Client: The target is enamine/imine deaminase: MSRTLSTENAPAAIGPYVQGVDLGSMIITSGQIPVDPKTGDVPEDVAAQARQSLENVKAIVESAGLKVGDIVKTTVFVKDLNDFATVNAAYEAFFTEHKATFPARSCVEVARLPKDVKIEIEAIAVRR

The starting nanobody, numbered sequentially, is: EVQLVESGGGLVQAGGSLRLSCVASGITVEDRFLAWYRQPPGNERDWVATIYKEVTTYADSVKGRFTVSRDNAKNTLYLQMNSLEPEDTATYYCWDYTSKIWGQGTLVTVSS

Co-folded model of the target and the binder:
């Protein structure tokens, strides 16, 4: 009963994964690196990268008919935890601007991310 | 109808200082996620600084020389640029991450 999510408003899946999976009562996104789906560019600064990853997550969630406010869990992978305050600022601004409550969150430092980006974000949303 | 209007650019000698302003309308700067970018002649836009609430961050190339701030009463974002170098020559833009709106830019030229 699972369905593949696919939208042109997020980076295309270019490997053995899908943008997201809709399980009916919940959806799970793939980890979103901060590639702009229209230009293919990755912004240099971590604040813009955090925003772009969240916009890509949002696009996948919306393709299932849900909204940012339906996100209940995120996992934030960062290259360098010294960026945590900046990542937090972008993250807080994003959910606040969508009038959403904050989801549960994990944030961890990783050795390396695809394309050497500074951040990757995945999410779980629930259908109500 | 978000508008960002930059001003304060001009010609300045190396080692000098300049203060840029970005007056906003259609948004309130107090709790907005805002940034300064710059575009050197013939190059892409580069990130300069970001501000949200009490958090500011800076590109390595400007750290210690530039300061971003805001005046909520005037709904204005500032960039104080000290110890200017010829490499700082660029058109400077303010950016609103939420609306994805740029200002028109203000040109800064740093001469030797």
């Amino acid at each position: 009963m699972s369905r593949t999510l696919s939208t042109e408003n997020a980076p295309a899946a270019i490997g053995p994964y899908v943008q997201g999976v809709d399980l009916g009562s919940m959806i799970i996104t793939s980890g979103q690196i901060p590639v702009d789906p229209k230009t293919g560019d990755v912004p240099e600064d971590v604040a813009a990268q955090a925003r772009q990853s969240l916009e890509n997550v949002k696009a996948i969630v919306e393709s299932a008919g849900l909204k940012v406010g339906d996100i209940v869990k995120t996992t934030v992978f960062v290259k360098d935890l010294n960026d945590f305050a900046t990542v937090n600022a972008a993250y807080e601004a994003f959910f606040t601007e969508h009038k959403a409550t904050f989801p549960a969150r994990s944030c961890v430092e990783v050795a390396r991310l695809p394309k050497d980006v500074k951040i990757e974000i995945e999410a779980i949303a629930v259908r109500r | 109808e978000v508008q960002l209007v930059e001003s304060g650019g001009g010609l300045v000698q190396a080692g000098g200082s300049l203060r840029l302003s970005c007056v906003a309308s259609g948004i309130t700067v107090e709790d907005r996620f805002l940034a300064w970018y710059r575009q050197p002649p013939g190059n892409e836009r580069d990130w300069v600084a970001t501000i949200y609430k009490e958090v500011t961050t800076y590109a390595d190339s400007v750290k210690g020389r530039f300061t971003v701030s805001r005046d909520n009463a005037k709904n204005t974002l500032y960039l104080q640029m000290n110890s200017l170098e010829p490499e700082d020559t660029a058109t400077y833009y303010c950016w609103d991450y939420t609306s994805k709106i740029w200002g028109q830019g203000t040109l800064v030229t740093v001469s030797s």

Consultant: Every structure and binding outcome here comes from computation rather than experiment.

Client: What happens with binder Tyr52 to Phe in CDR2 and Thr98 to Arg in CDR3?

Consultant: Predicted affinity is about level, so the starting design remains the incumbent. Phe52 keeps tyrosine's packing against target Ala89, Glu92 and Ala93, suggesting the hydroxyl adds little here. Arg98 touches target Glu97 but lacks threonine's hydrogen bond to it.

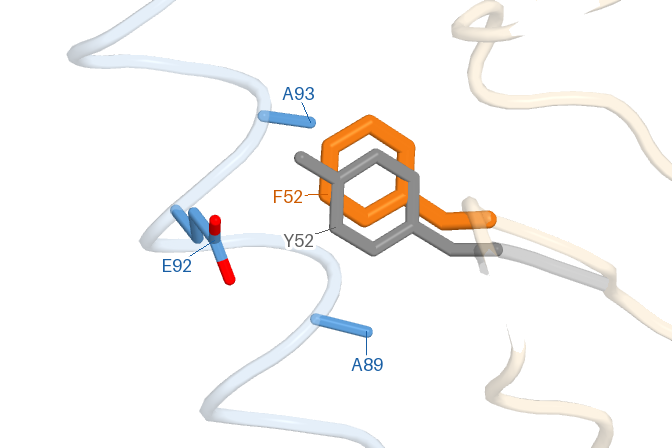
Tyr52 to Phe beside target Ala89, Glu92 and Ala93, with the old side chain gray, the new orange and target residues blue. Each close-up shows one of several predicted models, with close polar atoms joined by dashes; only those that persist from model to model count as bonds in the text.

Client: And Phe33 to Thr in CDR1, with Thr98 to Ser?

Consultant: That mutant ranks worse. Phe33 covers target Ala47, Ala90 and Ala93, a nonpolar helical patch that a small, polar threonine may fill poorly. No reliable pose emerges, so the new contacts are unknown.

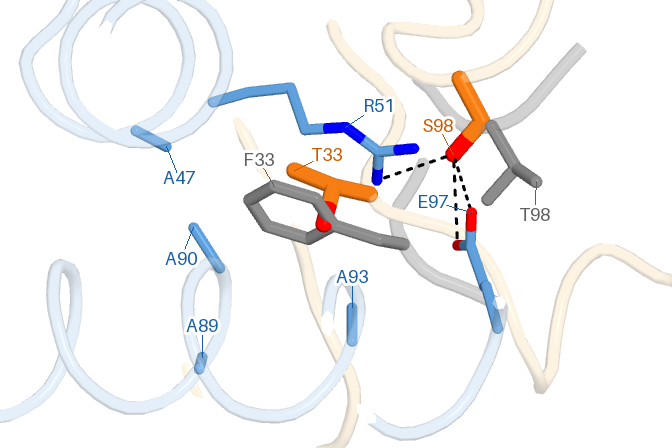
Phe33 to Thr and Thr98 to Ser near target Ala47, Ala90 and Glu97.

Client: What about Tyr52 to Phe with Lys53 to Thr?

Consultant: Predicted affinity falls, and the binder's placement is uncertain. Since Phe52 is tolerated in the first mutant, suspicion rests on Thr53, which cannot replace lysine's salt bridge to target Glu92.

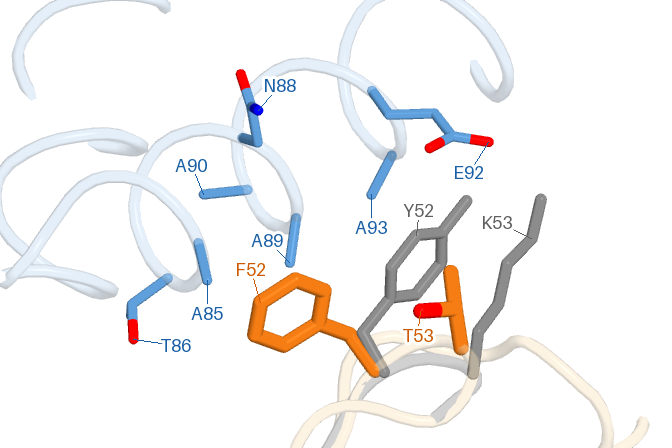
Tyr52 to Phe and Lys53 to Thr, overlaid on the incumbent's pose near target Ala89 and Glu92.

Client: Phe33 to Thr with Tyr97 to Gln?

Consultant: The pair is computed to be unfavorable. Binder Tyr97, in CDR3, hydrogen-bonds to target Asp45 and rests against Ala48. Removing both rings plausibly costs packing, though there is no dependable pose to show it.

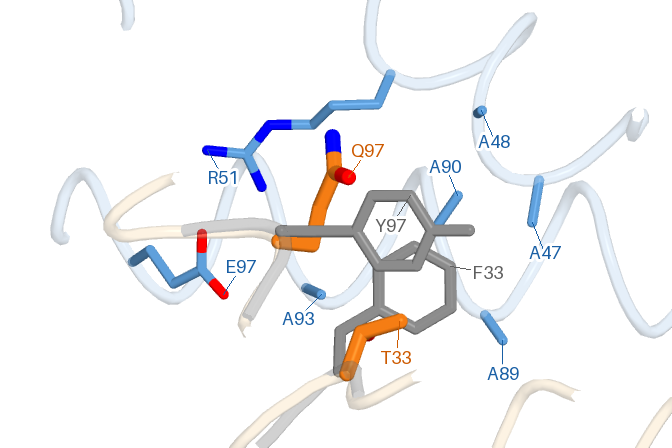
Phe33 to Thr and Tyr97 to Gln, overlaid on the incumbent's pose near target Ala47, Ala48 and Ala90.

Client: How do Thr57 to Leu and Thr98 to Ser fare?

Consultant: They are predicted to impair binding. Thr57, in CDR2, lies against target Thr86, and Thr98 bonds to target Glu97. Leucine adds bulk and removes a hydroxyl, but with the pose unresolved, neither change can be singled out.

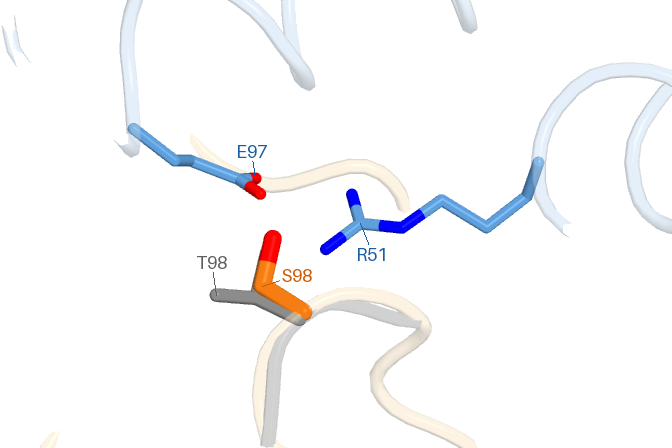
Thr98 to Ser, overlaid on the incumbent's pose near target Arg51 and Glu97.

Client: Take Phe33 to Tyr, Lys53 to Met and Thr57 to Gln.

Consultant: Predicted affinity is lower. The new contacts are uncertain, but methionine cannot form the salt bridge to target Glu92, and tyrosine may push a hydroxyl into the alanine patch. Glutamine also lengthens the side chain facing target Thr86.

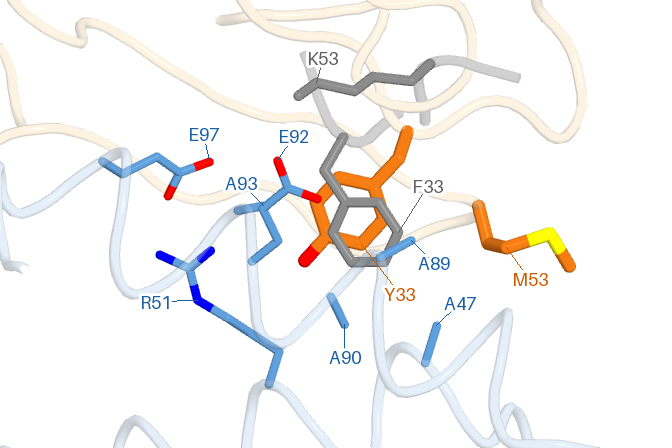
Phe33 to Tyr and Lys53 to Met near target Ala47, Ala90 and Glu92.

Client: What of Phe33 to Leu, Val55 to Ile and Thr98 to Ser?

Consultant: Predicted affinity rises sharply, making this the incumbent. Leu33 sits against target Ala89 and Ala90, while Ile55 meets Ala89 instead of valine's partner, Ala85. Ser98 keeps the hydrogen bond to target Glu97 and adds one to Arg51, and the backbone of binder Trp47 bonds to target Glu44. Aliphatic side chains may fit these alanines better, though no change is isolated, and Ser98 also appears in lower-ranked mutants.

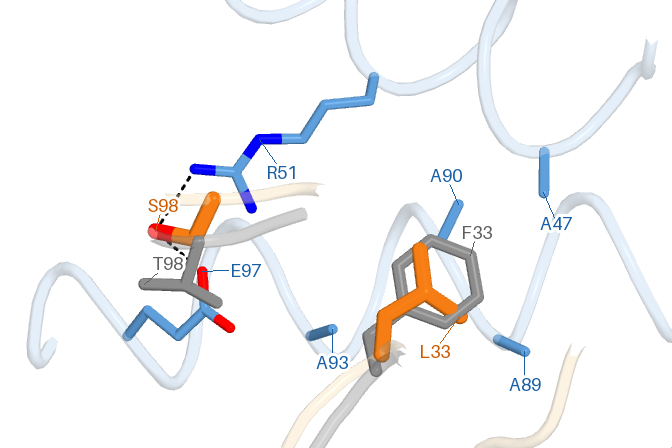
Phe33 to Leu and Thr98 to Ser near target Arg51, Ala89, Ala90 and Glu97.

Client: And Thr50 to Ser in CDR2, with Ser98 to Gly?

Consultant: This ranks worse than the new incumbent. Position 50 only grazes the target either way. Glycine gives up serine's hydrogen bonds to target Arg51 and Glu97, probably the greater cost, and binder Trp47 loses its backbone bond.

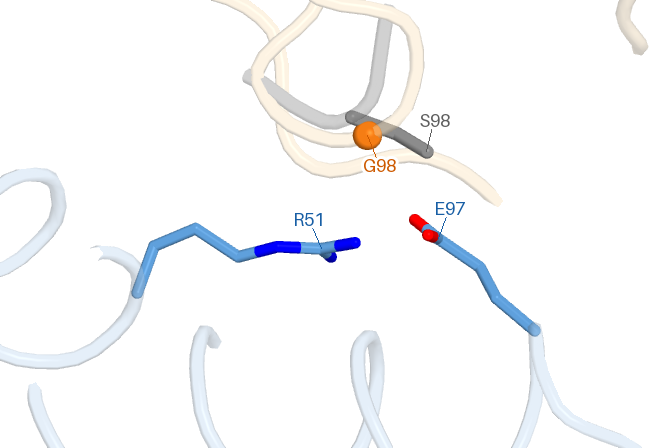
Ser98 to Gly beside target Arg51 and Glu97.

Client: How about Leu33 to Phe, Glu54 to Lys and Thr57 to Phe?

Consultant: Together they are computed to be unfavorable. Phe33 regains its original alanines, position 54 makes no lasting contact, and Phe57 covers target Ala85, Thr86 and Ala89, where threonine only brushes Thr86. However, Ile55 leaves target Ala89 and Ser98 loses its bond to target Arg51. The rings may displace more useful contacts.

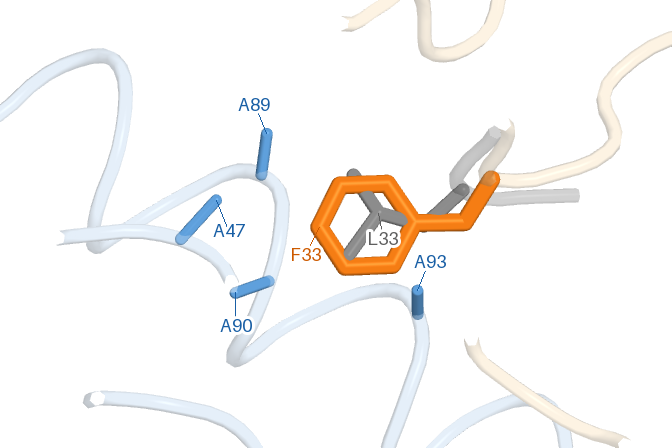
Leu33 to Phe among target Ala47, Ala89, Ala90 and Ala93.

Client: Arg32 to Lys, Tyr52 to Asn and Tyr97 to Arg, one in each CDR?

Consultant: Predicted affinity falls steeply, with no trustworthy pose. In the incumbent, Arg32 forms a salt bridge with target Glu97, while the tyrosines cover alanines and hydrogen-bond to target Glu92 and Asp45. Lysine keeps the charge, so replacing the rings with strongly polar groups seems the likelier problem.

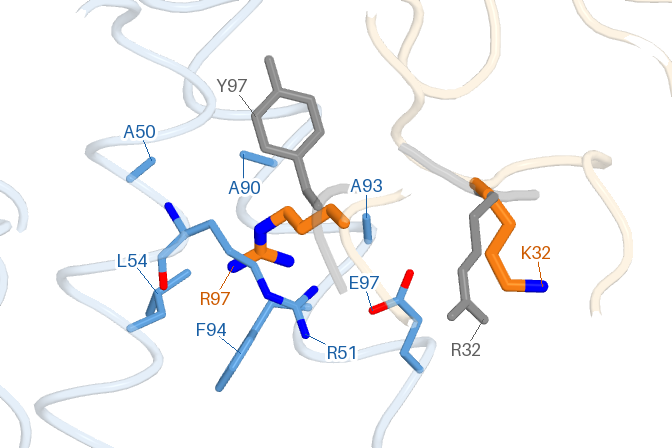
Tyr97 to Arg and Arg32 to Lys, overlaid on the incumbent's pose near target Arg51 and Glu97.

Client: What do Tyr97 to His and Ser98 to Trp do?

Consultant: They are predicted to impair binding severely. Histidine may fall short of tyrosine's partner, target Asp45, and tryptophan lacks the hydroxyl that links target Arg51 and Glu97. The mutant cannot be placed reliably enough to check.

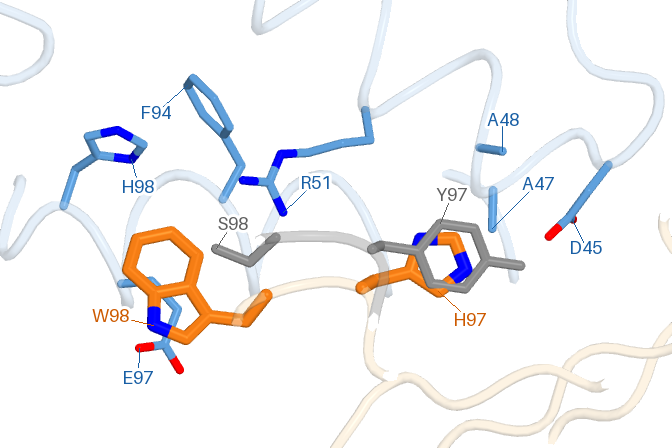
Tyr97 to His and Ser98 to Trp near target Asp45, Arg51 and Glu97.

Client: And Tyr52 to Ile with Ser99 to Thr?

Consultant: This mutant ranks better and becomes the incumbent. Ile52 keeps target Ala89 and gains Ala90, giving up tyrosine's contacts with Glu92 and Ala93. The binder shifts: Leu33 moves from target Ala90 to Ala47 and Arg51, and Trp47 settles against target Glu44. Framework Tyr37 loses its bond to target Asp45, but framework Asp46 escapes the like charge of target Glu44. Position 99 has no stable contact either way, so the compact isoleucine plausibly drives the shift, though it is not tested alone.

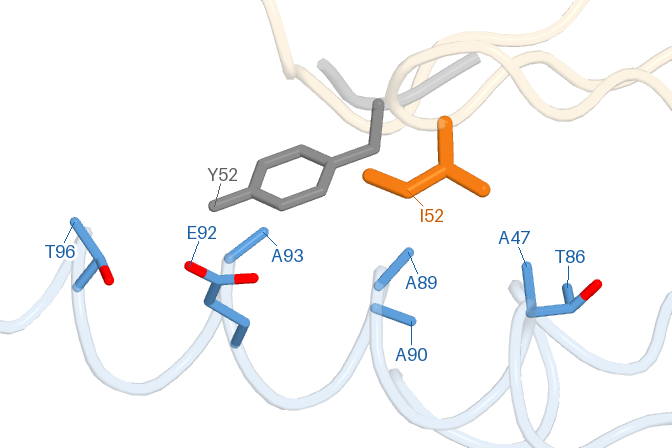
Tyr52 to Ile near target Ala89, Ala90, Glu92 and Ala93.

Client: What about Tyr97 to Phe with Ser98 to Trp?

Consultant: Predicted affinity is much lower. Phe97 stays against target Ala48 and adds a backbone bond to Arg51. Trp98 spreads over target Arg51, Ala93, Phe94, Glu97 and His98, but serine's hydrogen bonds disappear. Broader contact apparently fails to make up for the missing hydroxyls.

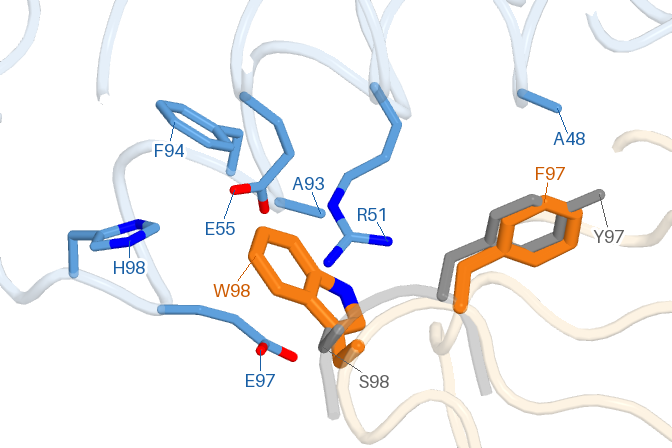
Tyr97 to Phe and Ser98 to Trp near target Ala48, Arg51, Phe94 and Glu97.

Client: Asp31 to Glu in CDR1, with Tyr97 to Leu?

Consultant: It ranks far worse. Position 31 loses only a glancing touch on target Ala93, and Leu97 still meets Ala48, so the local contacts explain little. Altered seating may matter: Leu33 trades target Arg51 for Ala90, while binder Ile52 and Lys53 lose target Ala90 and Ala89, respectively.

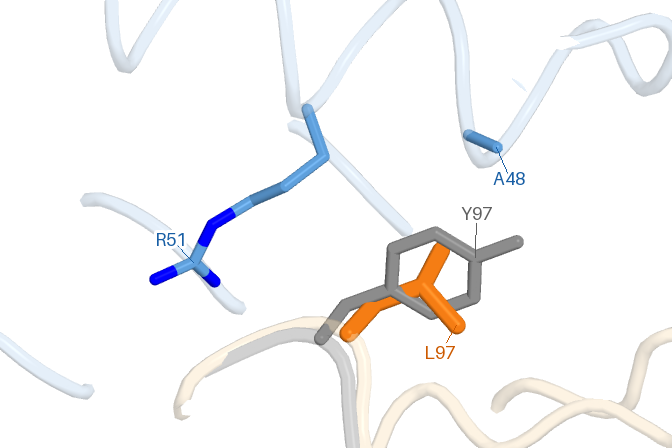
Tyr97 to Leu beside target Ala48 and Arg51.

Client: How do Ile55 to Tyr and Thr57 to Asp fare?

Consultant: They are predicted to improve binding, and both carry forward. Tyr55 keeps isoleucine's contacts with target Ala85 and Thr86 and extends to Ala89, suggesting a ring suits this helix surface. Asp57 touches target Asp45 without threonine's hydrogen bond, while binder Trp47 gains one to that residue. Neighboring acids normally repel, so Asp57 itself may not be helping.

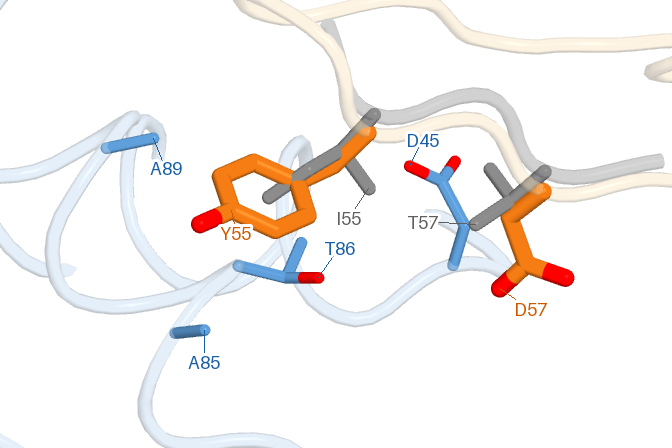
Ile55 to Tyr and Thr57 to Asp near target Asp45, Ala85, Thr86 and Ala89.

Client: Take Arg32 to His, Leu33 to Glu and Ser98 to Asp.

Consultant: That set is computed to be strongly unfavorable, and no clear pose results. Arg32 now only skims target Glu97. More likely costs are a charge where Leu33 meets target Ala47 and Arg51, and an acid where Ser98 bonds to target Glu97.

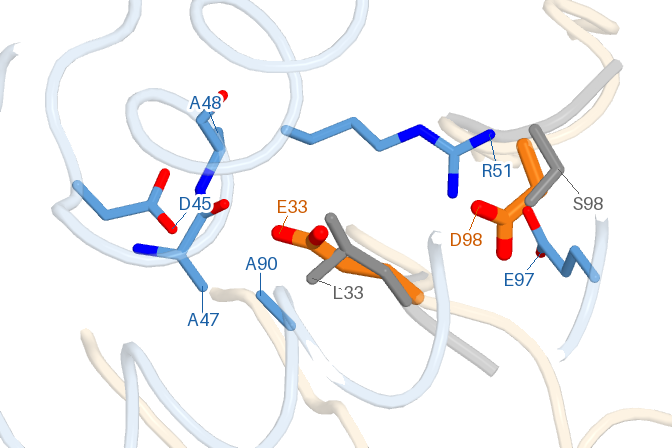
Leu33 to Glu and Ser98 to Asp, overlaid on the incumbent's pose near target Ala47, Arg51 and Glu97.

Client: And Tyr55 to Gln with Ser98 to Asp?

Consultant: Predicted affinity falls. Gln55 keeps target Ala85 and Thr86 but loses Ala89. Asp98 replaces serine's hydrogen bonds with a salt bridge to target Arg51, possibly offset by repulsion from target Glu55 and Glu97. Binder Trp47 also loses its bond to target Asp45, and binder Asp57 its packing there.

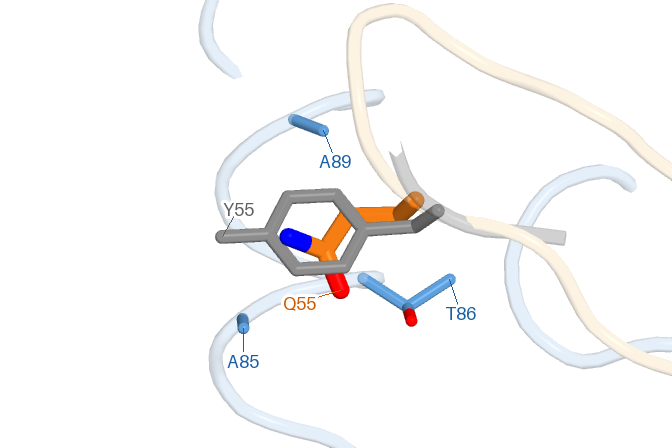
Tyr55 to Gln beside target Ala85, Thr86 and Ala89.

Client: Which design is best overall?

Consultant: The incumbent carrying Leu33, Ile52, Tyr55, Asp57, Ser98 and Thr99 ranks far better than the start, with a confidently predicted interface: EVQLVESGGGLVQAGGSLRLSCVASGITVEDRLLAWYRQPPGNERDWVATIIKEYTDYADSVKGRFTVSRDNAKNTLYLQMNSLEPEDTATYYCWDYSTKIWGQGTLVTVSS

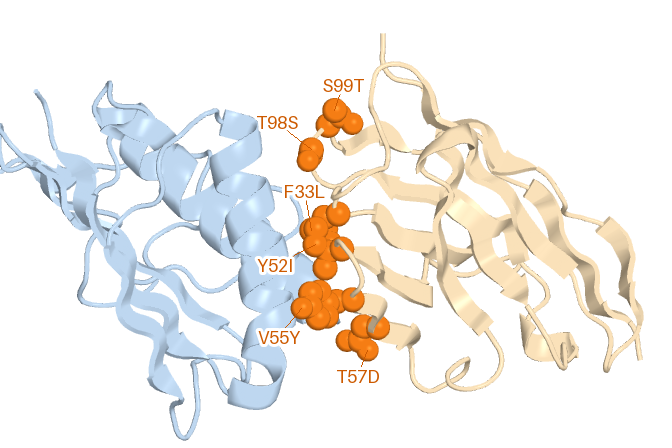
The whole final complex, with the target pale blue, the binder pale orange and side chains that differ from the start as orange spheres.

Client: What does this target want from a binder?

Consultant: The predictions favor compact hydrophobic residues at binder positions 33 and 52, with leucine against target Ala47 and Arg51 and isoleucine against Ala89 and Ala90. They favor tyrosine at 55, across target Ala85, Thr86 and Ala89, and at 97, over target Ala48. Polar contacts complete the interface: Ser98 links target Arg51 and Glu97, Lys53 pairs with target Glu92, and binder Trp47 and Thr50 hydrogen-bond to Asp45 in a target loop.

Because the changes come in groups, each preference is an inference. On that basis, the predictions argue against polar or charged residues at binder position 33, removing the charge at 53, large hydrophobic residues at 57, replacing Tyr97, and glycine, tryptophan or aspartate at 98.